Student: The target is a copper chaperone from Maribacter, possibly a single domain of it.

Target sequence: MKTTFEVQQAISPLDEKVILERFQFGMNIWNASVNPENRLISFEYLNRNVLETVRRELGEMGYHVINNTHELDKNRKP

Starting nanobody: QVQLVESGGGLVQVGGSLRLSCVVSGSIFSPDVMGWYRQAPGKRREMVADINSDGDKVYAGSVKGRFTISRDNAKKTSYLQMNNVKPEDTGVYYCRLLYKNYYWGQGTQVTVSS

This is the structural model for those sequences.
Amino acid sequence: MKTTFEVQQAISPLDEKVILERFQFGMNIWNASVNPENRLISFEYLNRNVLETVRRELGEMGYHVINNTHELDKNRKP
Amino acid sequence: QVQLVESGGGLVQVGGSLRLSCVVSGSIFSPDVMGWYRQAPGKRREMVADINSDGDKVYAGSVKGRFTISRDNAKKTSYLQMNNVKPEDTGVYYCRLLYKNYYWGQGTQVTVSS
């Protein structure tokens, strides 16, 4: 499963590396990307419970998730 | 134990200038990023400016050309120089730093009056 979080705050480009490193090391997510200009963070996950963990981690950095858009892999079925 | 202490807040006239300082104490030796965030009444906290250890700077569009962030690594201090202040700059200004984890100050009030 793939999702994109939109945050209320402008994302500092200086935080991009930190966000990617934290998500790579200690969460069940992968293929994470950050678009600071559009206030977006995208990643793939297996378990929906990880979404709240990611939301909480972003909040500790100062970013509040205000919207999410998920993408289903149309080539794979549950 | 890490503490961030902001200073320099207060009342300032529209078009005036103010300088905020954030001093880091405790077991922080070389923060990766230091920055300033603000929260106006009834709004969520927003980034104002960030600066990394190499001196790269990022500003919110609303403060570009008016505010300048700087840091003194020897003193473990960041500064926010606020020039040509506007009423919309009113709010609580928080120091933020990154060293392994994020740390926040308690905030300093800036009030812009006409």
């Amino acid at each position: 499963m793939k999702t994109t979080f939109e945050v209320q705050q402008a994302i500092s480009p200086l935080d991009e590396k930190v966000i990617l490193e934290r998500f790579q090391f200690g969460m069940n997510i992968w293929n994470a990307s950050v678009n600071p200009e559009n206030r977006l963070i995208s990643f793939e996950y297996l378990n929906r419970n990880v979404l709240e963990t990611v939301r909480r981690e972003l909040g500790e950095m100062g970013y509040h998730v205000i919207n999410n858009t998920h993408e289903l892999d149309k080539n794979r079925k549950p | 134990q890490v503490q961030l202490v902001e200073s320099g807040g207060g009342l300032v006239q529209v078009g005036g200038s103010l300088r905020l300082s954030c001093v880091v104490s405790g077991s922080i030796f070389s923060p990766d990023v230091m920055g300033w965030y603000r929260q106006a009444p009834g709004k969520r906290r927003e980034m104002v400016a960030d600066i990394n250890s190499d001196g790269d700077k990022v500003y919110a569009g609303s403060v570009k050309g008016r505010f300048t962030i700087s840091r003194d690594n020897a003193k473990k201090t960041s500064y926010l120089q606020m020039n040509n202040v506007k009423p919309e700059d009113t709010g609580v200004y928080y120091c933020r730093l990154l060293y392994k984890n994020y740390y926040w100050g308690q905030g300093t009030q800036v009030t812009v009056s006409s």

Tutor: All the structures and outcomes we discuss are computed predictions, not measurements.

Student: Numbering sequentially along each chain, the first candidate is Asn52Asp + Tyr102Gln, in the binder's CDR2 and CDR3 loops. The starting design has no reliable pose to show what the old residues touch. Tell me plainly whether the pair helps or harms predicted binding.

Tutor: It helps greatly in the prediction, and this becomes the working design. Gln102 rests against the target's Met61 and Tyr63, with a backbone-to-backbone hydrogen bond to Met61, while Asp52 only grazes target Leu14. The slimmer glutamine may let the backbones meet, but these substitutions come together, so neither can take the credit alone.

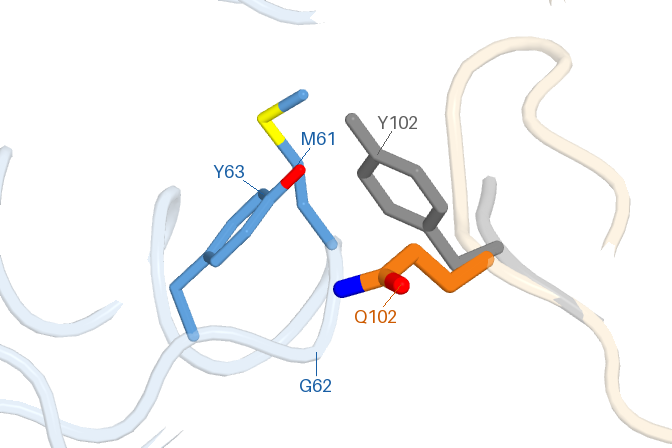
Tyr102Gln near target Met61, Gly62 and Tyr63, with the old binder overlaid on the new pose, the old side chain gray, the new one orange and the target blue. Here and below, any dashes link polar atoms that lie close in one sampled model; the text follows the consensus of the predictions, so the two can differ.

Student: Val58, in CDR2, lies against the target's Pro13 and Leu14. Does Val58Lys reduce predicted binding?

Tutor: Yes, it reduces it in the model. Lys58 still touches both residues. The binder gains a backbone hydrogen bond from Arg45 to target Arg39 and a contact from Asp50 to target Leu14, but its Asn101 loses a hydrogen bond to target Arg22. This nonpolar patch probably suits compact valine better than a long, charged side chain.

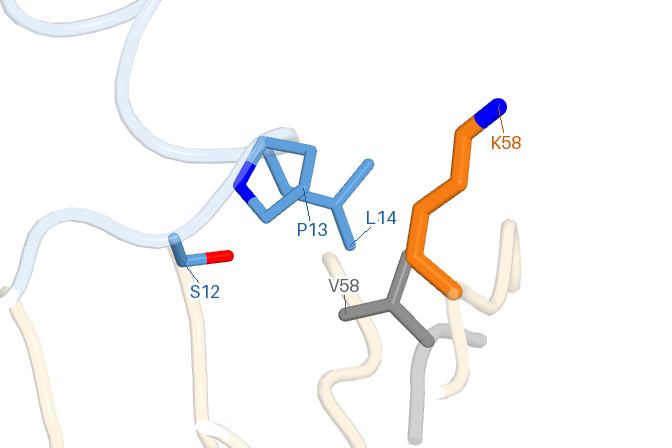
Val58Lys beside target Ser12, Pro13 and Leu14.

Student: In CDR3, Arg96 forms a salt bridge with target Asp15, while Asn101 hydrogen-bonds to target Arg22 and touches Met61. Does Arg96Leu + Asn101Met bring stronger predicted binding than the working design has?

Tutor: No, predicted binding weakens sharply, leaving no reliable pose. Leucine cannot form the salt bridge, and methionine is a poor hydrogen-bond partner. Either loss could contribute.

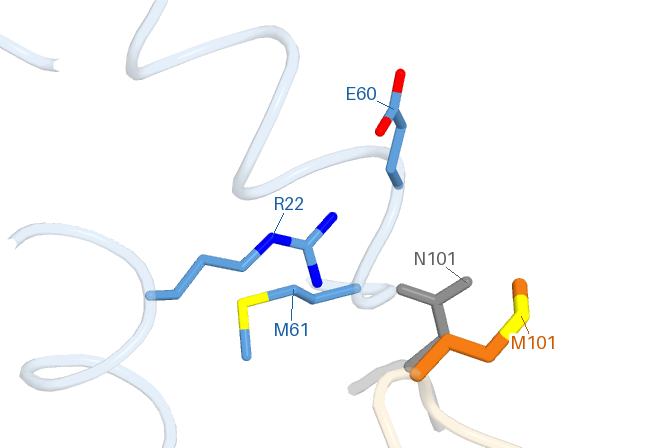
Asn101Met overlaid on the earlier pose, near target Arg22, Glu60 and Met61.

Student: Val33, in CDR1, sits against target Leu14, and Lys100, in CDR3, hydrogen-bonds through its backbone to target Arg22. Is Val33Arg + Lys100Ile predicted to help or harm binding?

Tutor: To harm it, and badly. The model cannot place this binder with confidence. Arginine may be too long and charged for the spot beside Leu14, or branched isoleucine may shift the backbone that meets Arg22.

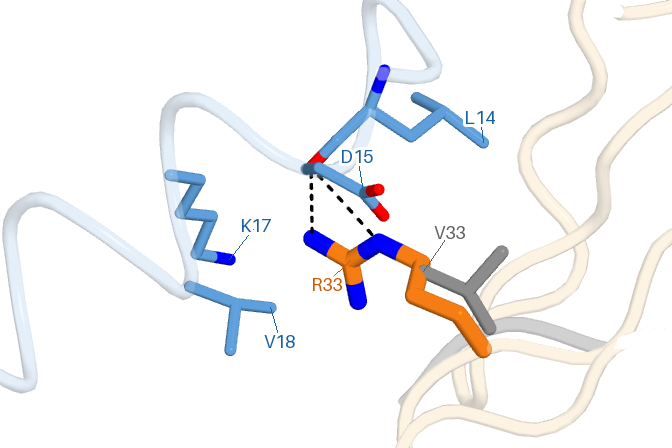
Val33Arg with target Leu14, Asp15, Lys17 and Val18.

Student: Asn101Gly removes the binder side chain that meets target Arg22 and Met61. Does it reduce modelled binding?

Tutor: Yes, modelled binding falls. Gly101 just brushes target Glu60 and Met61, and the hydrogen bond is gone. Binder Asp50 gains contact with target Leu14, and binder Asp54 a salt bridge with target Lys17, without making up the difference. Lost packing and a floppier loop are plausible causes.

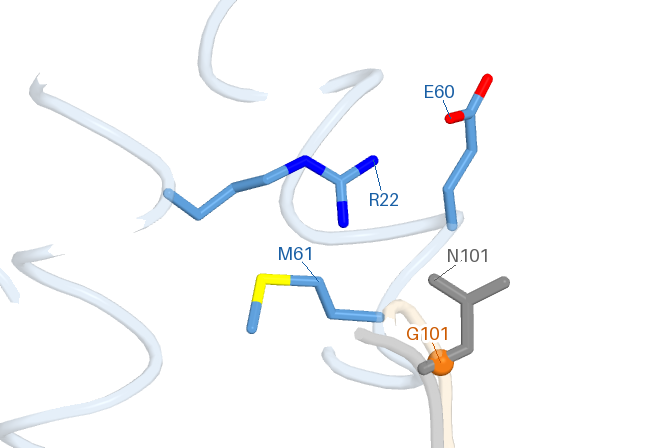
Asn101Gly beside target Arg22, Glu60 and Met61.

Student: Asn101Tyr + Gln102Tyr replaces the binder's neighbouring residues that between them touch target Arg22, Met61 and Tyr63. Is stronger binding expected than with the working design?

Tutor: No, much weaker binding is expected, and no dependable pose emerges. Two adjacent rings may crowd the loop against the target. This restores the original tyrosine at 102, though its effect cannot be separated from that of the new one at 101.

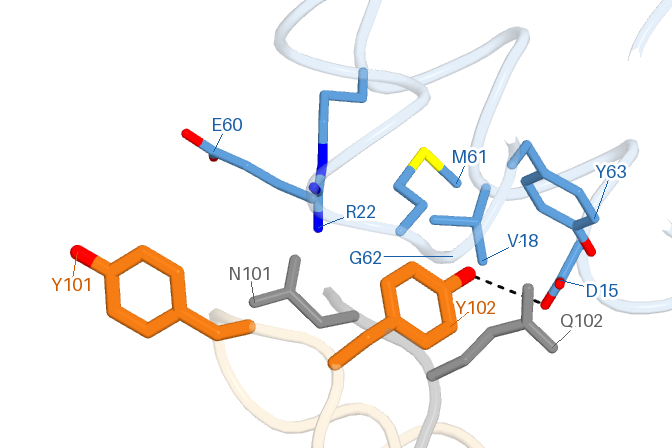
Asn101Tyr + Gln102Tyr amid target residues including Arg22, Met61 and Tyr63.

Student: Arg96Glu reverses the charge of the binder's partner for target Asp15. Tell me plainly whether it helps or harms predicted binding.

Tutor: It harms predicted binding severely, with no trustworthy pose to inspect. The likely reason is that an attractive pair of charges gives way to two carboxylates that repel each other.

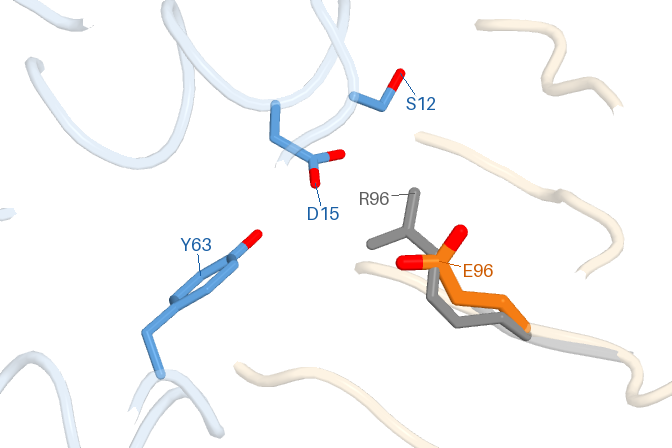
Arg96Glu overlaid on the earlier pose, with target Ser12, Asp15 and Tyr63.

Student: In CDR2, Asp50 touches and hydrogen-bonds to target Ser12, but lies near the like charge of target Asp15. Its neighbour Ile51 hardly reaches target Leu14. Does Asp50Phe + Ile51Ala reduce computed binding?

Tutor: Yes, computed binding drops steeply, and the pose becomes uncertain. Phenylalanine removes the possible repulsion, but also gives up the hydrogen bond and adds bulk. Alanine might meanwhile deprive the loop of internal support.

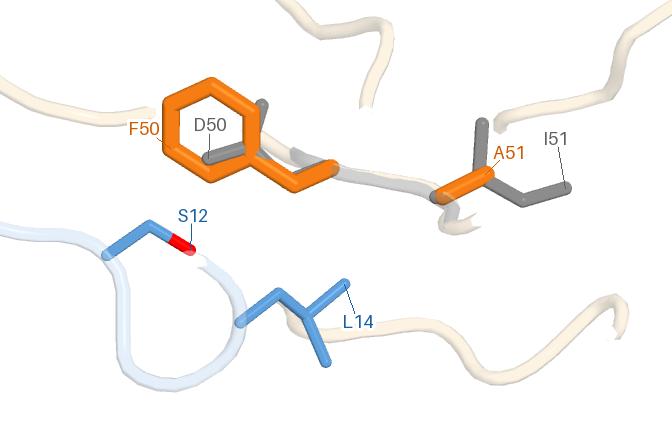
Asp50Phe + Ile51Ala overlaid on the earlier pose, near target Ser12 and Leu14.

Student: Binder Gln102 lies against target Met61 and Tyr63. Does Gln102Phe alone give stronger predicted binding than the working design?

Tutor: No, predicted binding is far weaker, without a convincing pose. This candidate isolates position 102. The hydrogen bond to Met61 uses backbone atoms that phenylalanine also has, so I infer that the ring obstructs that approach, or that glutamine's polar tip matters.

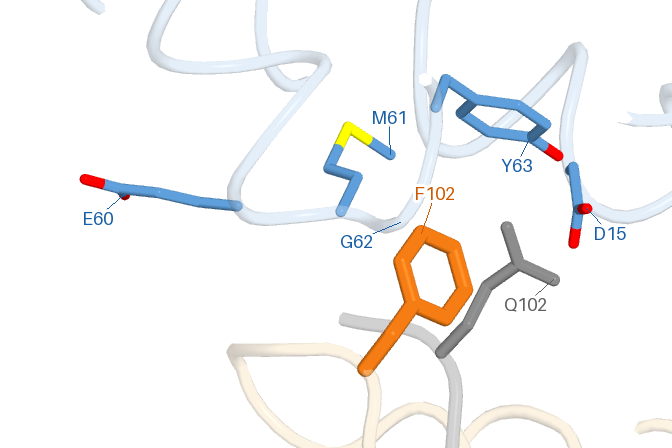
Gln102Phe with target residues including Met61, Gly62 and Tyr63.

Student: Val33His + Asn101Leu changes the binder's contact with target Leu14 along with its contacts to Arg22 and Met61. Does that help or harm binding in the model?

Tutor: It harms modelled binding greatly, and the binder has no settled placement. Histidine is larger and more polar than valine and may fit poorly against Leu14, while leucine lacks asparagine's hydrogen-bonding amide. Their separate costs are unknown.

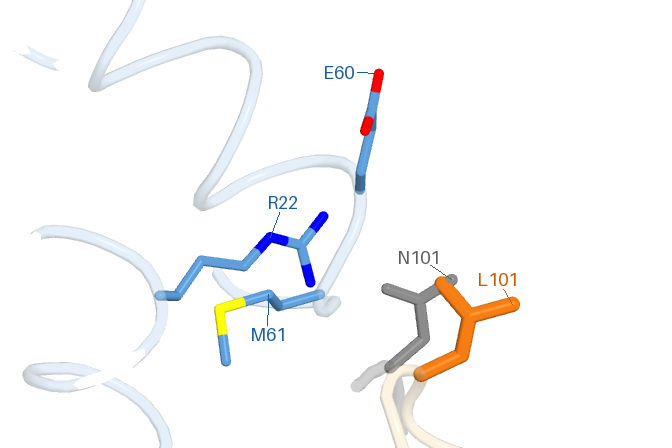
Asn101Leu overlaid on the earlier pose, beside target Arg22, Glu60 and Met61.

Student: Binder Val58 covers target Pro13 and Leu14, and the backbone of binder Lys100 meets target Arg22. Is Val58Asp + Lys100Tyr expected to reduce binding?

Tutor: Yes, a large reduction is expected, and no reliable contacts can be read. Aspartate would have to shed water to sit on that nonpolar patch, a cost consistent with the earlier lysine result. The tyrosine may contribute too.

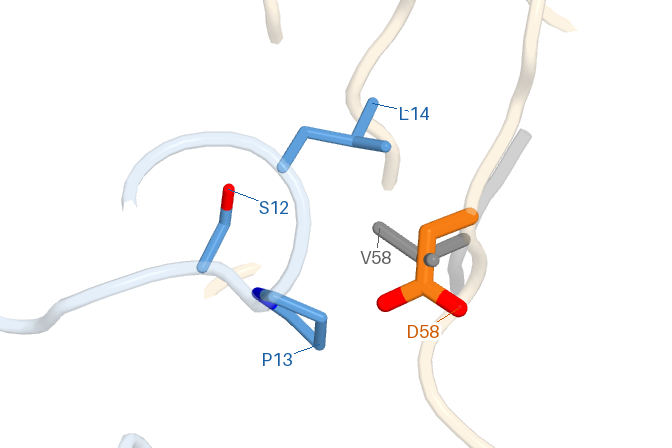
Val58Asp near target Ser12, Pro13 and Leu14.

Student: Gln102Trp puts the largest side chain where the binder meets target Met61 and Tyr63. Does it strengthen predicted binding over the working design?

Tutor: No, predicted binding weakens greatly, and the pose is again doubtful. With phenylalanine and tryptophan each unfavorable alone, this site seems to have little tolerance for aromatic bulk.

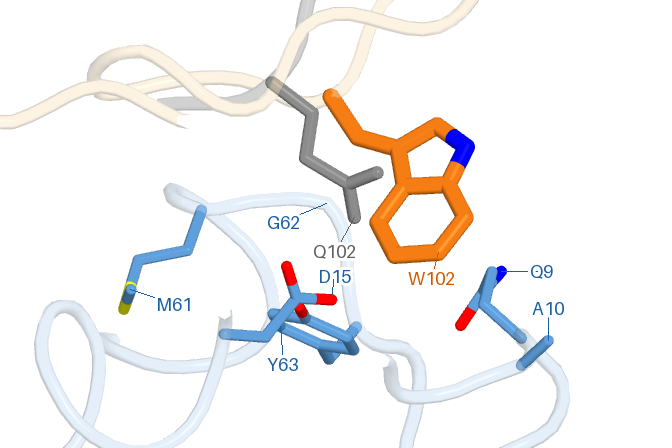
Gln102Trp among target residues including Ala10, Met61 and Tyr63.

Student: Arg96Lys keeps the binder's positive charge at the salt bridge with target Asp15. Tell me plainly whether the prediction says it helps or harms.

Tutor: It harms predicted binding a great deal, and no credible pose remains. Charge alone appears insufficient. Arginine reaches farther, and its flat guanidinium group can engage both oxygens of a carboxylate, a geometry this site may need.

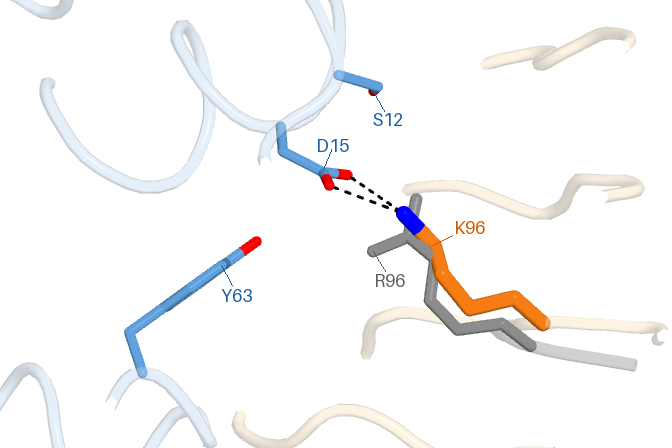
Arg96Lys with target Ser12, Asp15 and Tyr63.

Student: Ile51Met + Arg96Asn alters the binder's faint contact with target Leu14 and that same salt bridge. Does it reduce predicted binding?

Tutor: Yes, heavily, and the predicted placement is unreliable. Short, neutral asparagine cannot make a salt bridge, which fits the other losses at 96, although methionine's share is unknown.

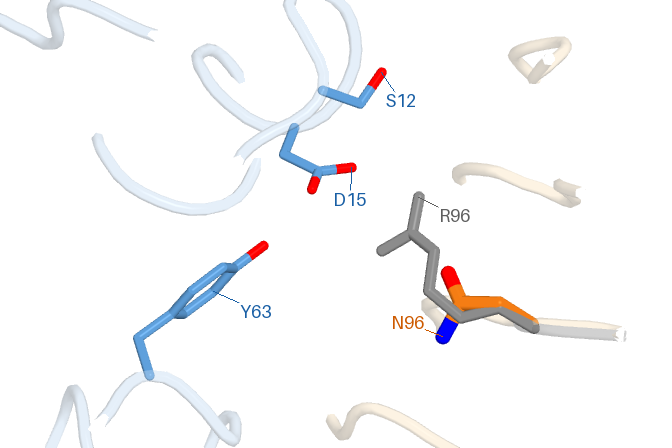
Arg96Asn overlaid on the earlier pose, near target Ser12, Asp15 and Tyr63.

Student: Binder Asp52 skims target Leu14, and binder Val58 rests on Pro13 and Leu14. Does Asp52Leu + Val58Phe bring stronger computed binding than the working design has?

Tutor: No, computed binding is much weaker, with no clear pose. Adding nonpolar surface is apparently not enough here. Phenylalanine may be too big at 58, or Asp52 may matter in a way its slight contact does not reveal.

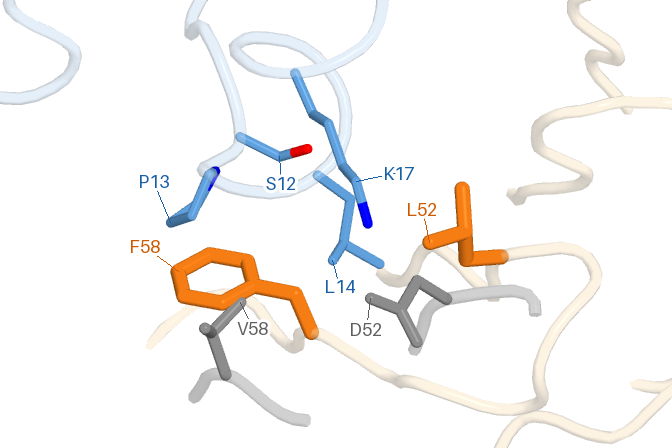
Asp52Leu + Val58Phe beside target Ser12, Pro13, Leu14 and Lys17.

Student: In CDR3, Leu98 touches target Asp15 and Val18, while Asn101 meets target Arg22 and Met61. Does Leu98Ile + Asn101Ile help or harm predicted binding?

Tutor: Neither, really. Predicted binding is about the same, so the working design stays. Ile98 keeps Asp15 but loses Val18, and Ile101 keeps Met61 without bonding to Arg22. Binder Arg45 gains a backbone hydrogen bond to target Arg39. The hydrogen bond from 101 thus seems dispensable in this combination, perhaps because packing against Met61 survives.

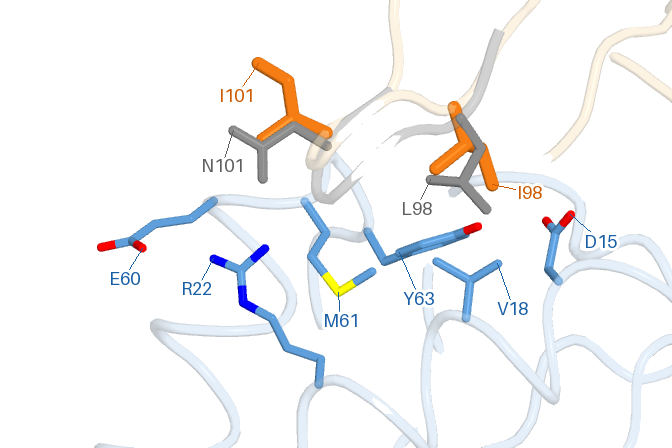
Leu98Ile + Asn101Ile with target residues including Asp15, Val18, Arg22 and Met61.

Student: Asp32, in CDR1, lies against target Val18. Does Asp32Asn reduce predicted binding?

Tutor: No, it increases predicted binding, and the substitution joins the working design. Asn32 still touches Val18, and a neutral amide is probably easier than a charge to hold against that nonpolar side chain. The backbone hydrogen bond from binder Arg45 to target Arg39 appears too, but it also arose in candidates that did not improve, so the contacts alone do not explain the gain.

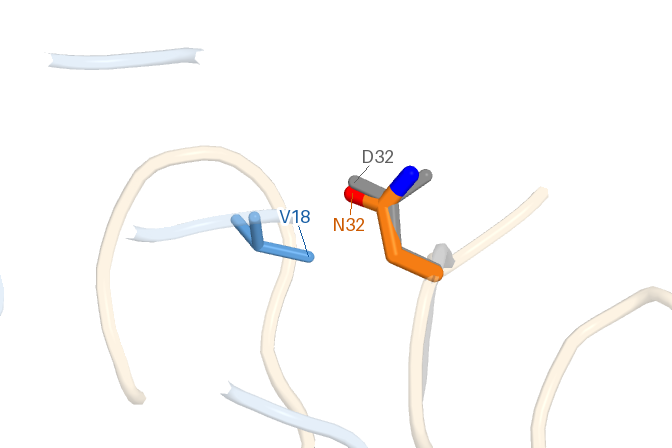
Asp32Asn beside target Val18.

Student: Which design comes out best overall?

Tutor: The one carrying Asp32Asn + Asn52Asp + Tyr102Gln. It is predicted to bind far better than the starting design, though confidence in its interface is only moderate.

Final sequence: QVQLVESGGGLVQVGGSLRLSCVVSGSIFSPNVMGWYRQAPGKRREMVADIDSDGDKVYAGSVKGRFTISRDNAKKTSYLQMNNVKPEDTGVYYCRLLYKNQYWGQGTQVTVSS

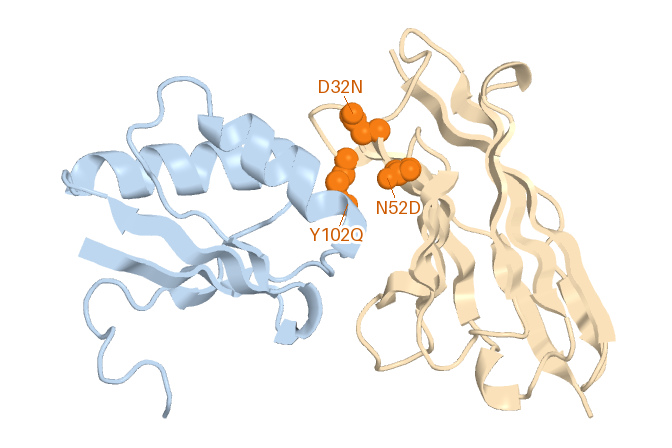
The whole final complex, with the target pale blue, the binder pale orange and the side chains that differ from the start as orange spheres.

Student: What does this target want from a binder?

Tutor: The predictions most clearly favor two CDR3 residues: arginine at 96, paired with target Asp15, and glutamine at 102, which packs against target Met61 and Tyr63 and hydrogen-bonds to the backbones of Met61 and Gly62. Nearby, binder Leu98 covers target Asp15 and Val18, and the backbone of Lys100 holds target Arg22. Position 101 seems to need a side chain that fits against Met61: asparagine serves, as does isoleucine alongside Ile98.

Elsewhere, the favored binder has neutral Asn32 against target Val18, compact valines at 33 and 58 around target Leu14, and Asp50 bonded to target Ser12, though 33 and 50 are never changed alone. Its framework also takes part, untested by substitution, with Tyr37 on target Ala10, Arg44 bonded to the backbone of target Gln8, and Arg45 to target Arg39.

The predictions argue against replacing Arg96, even with lysine, and against aromatic rings at 102, glycine at 101 and charge at 58. Extra bulk at 33 or 58 also looks unfavorable, though that evidence comes mostly from paired substitutions.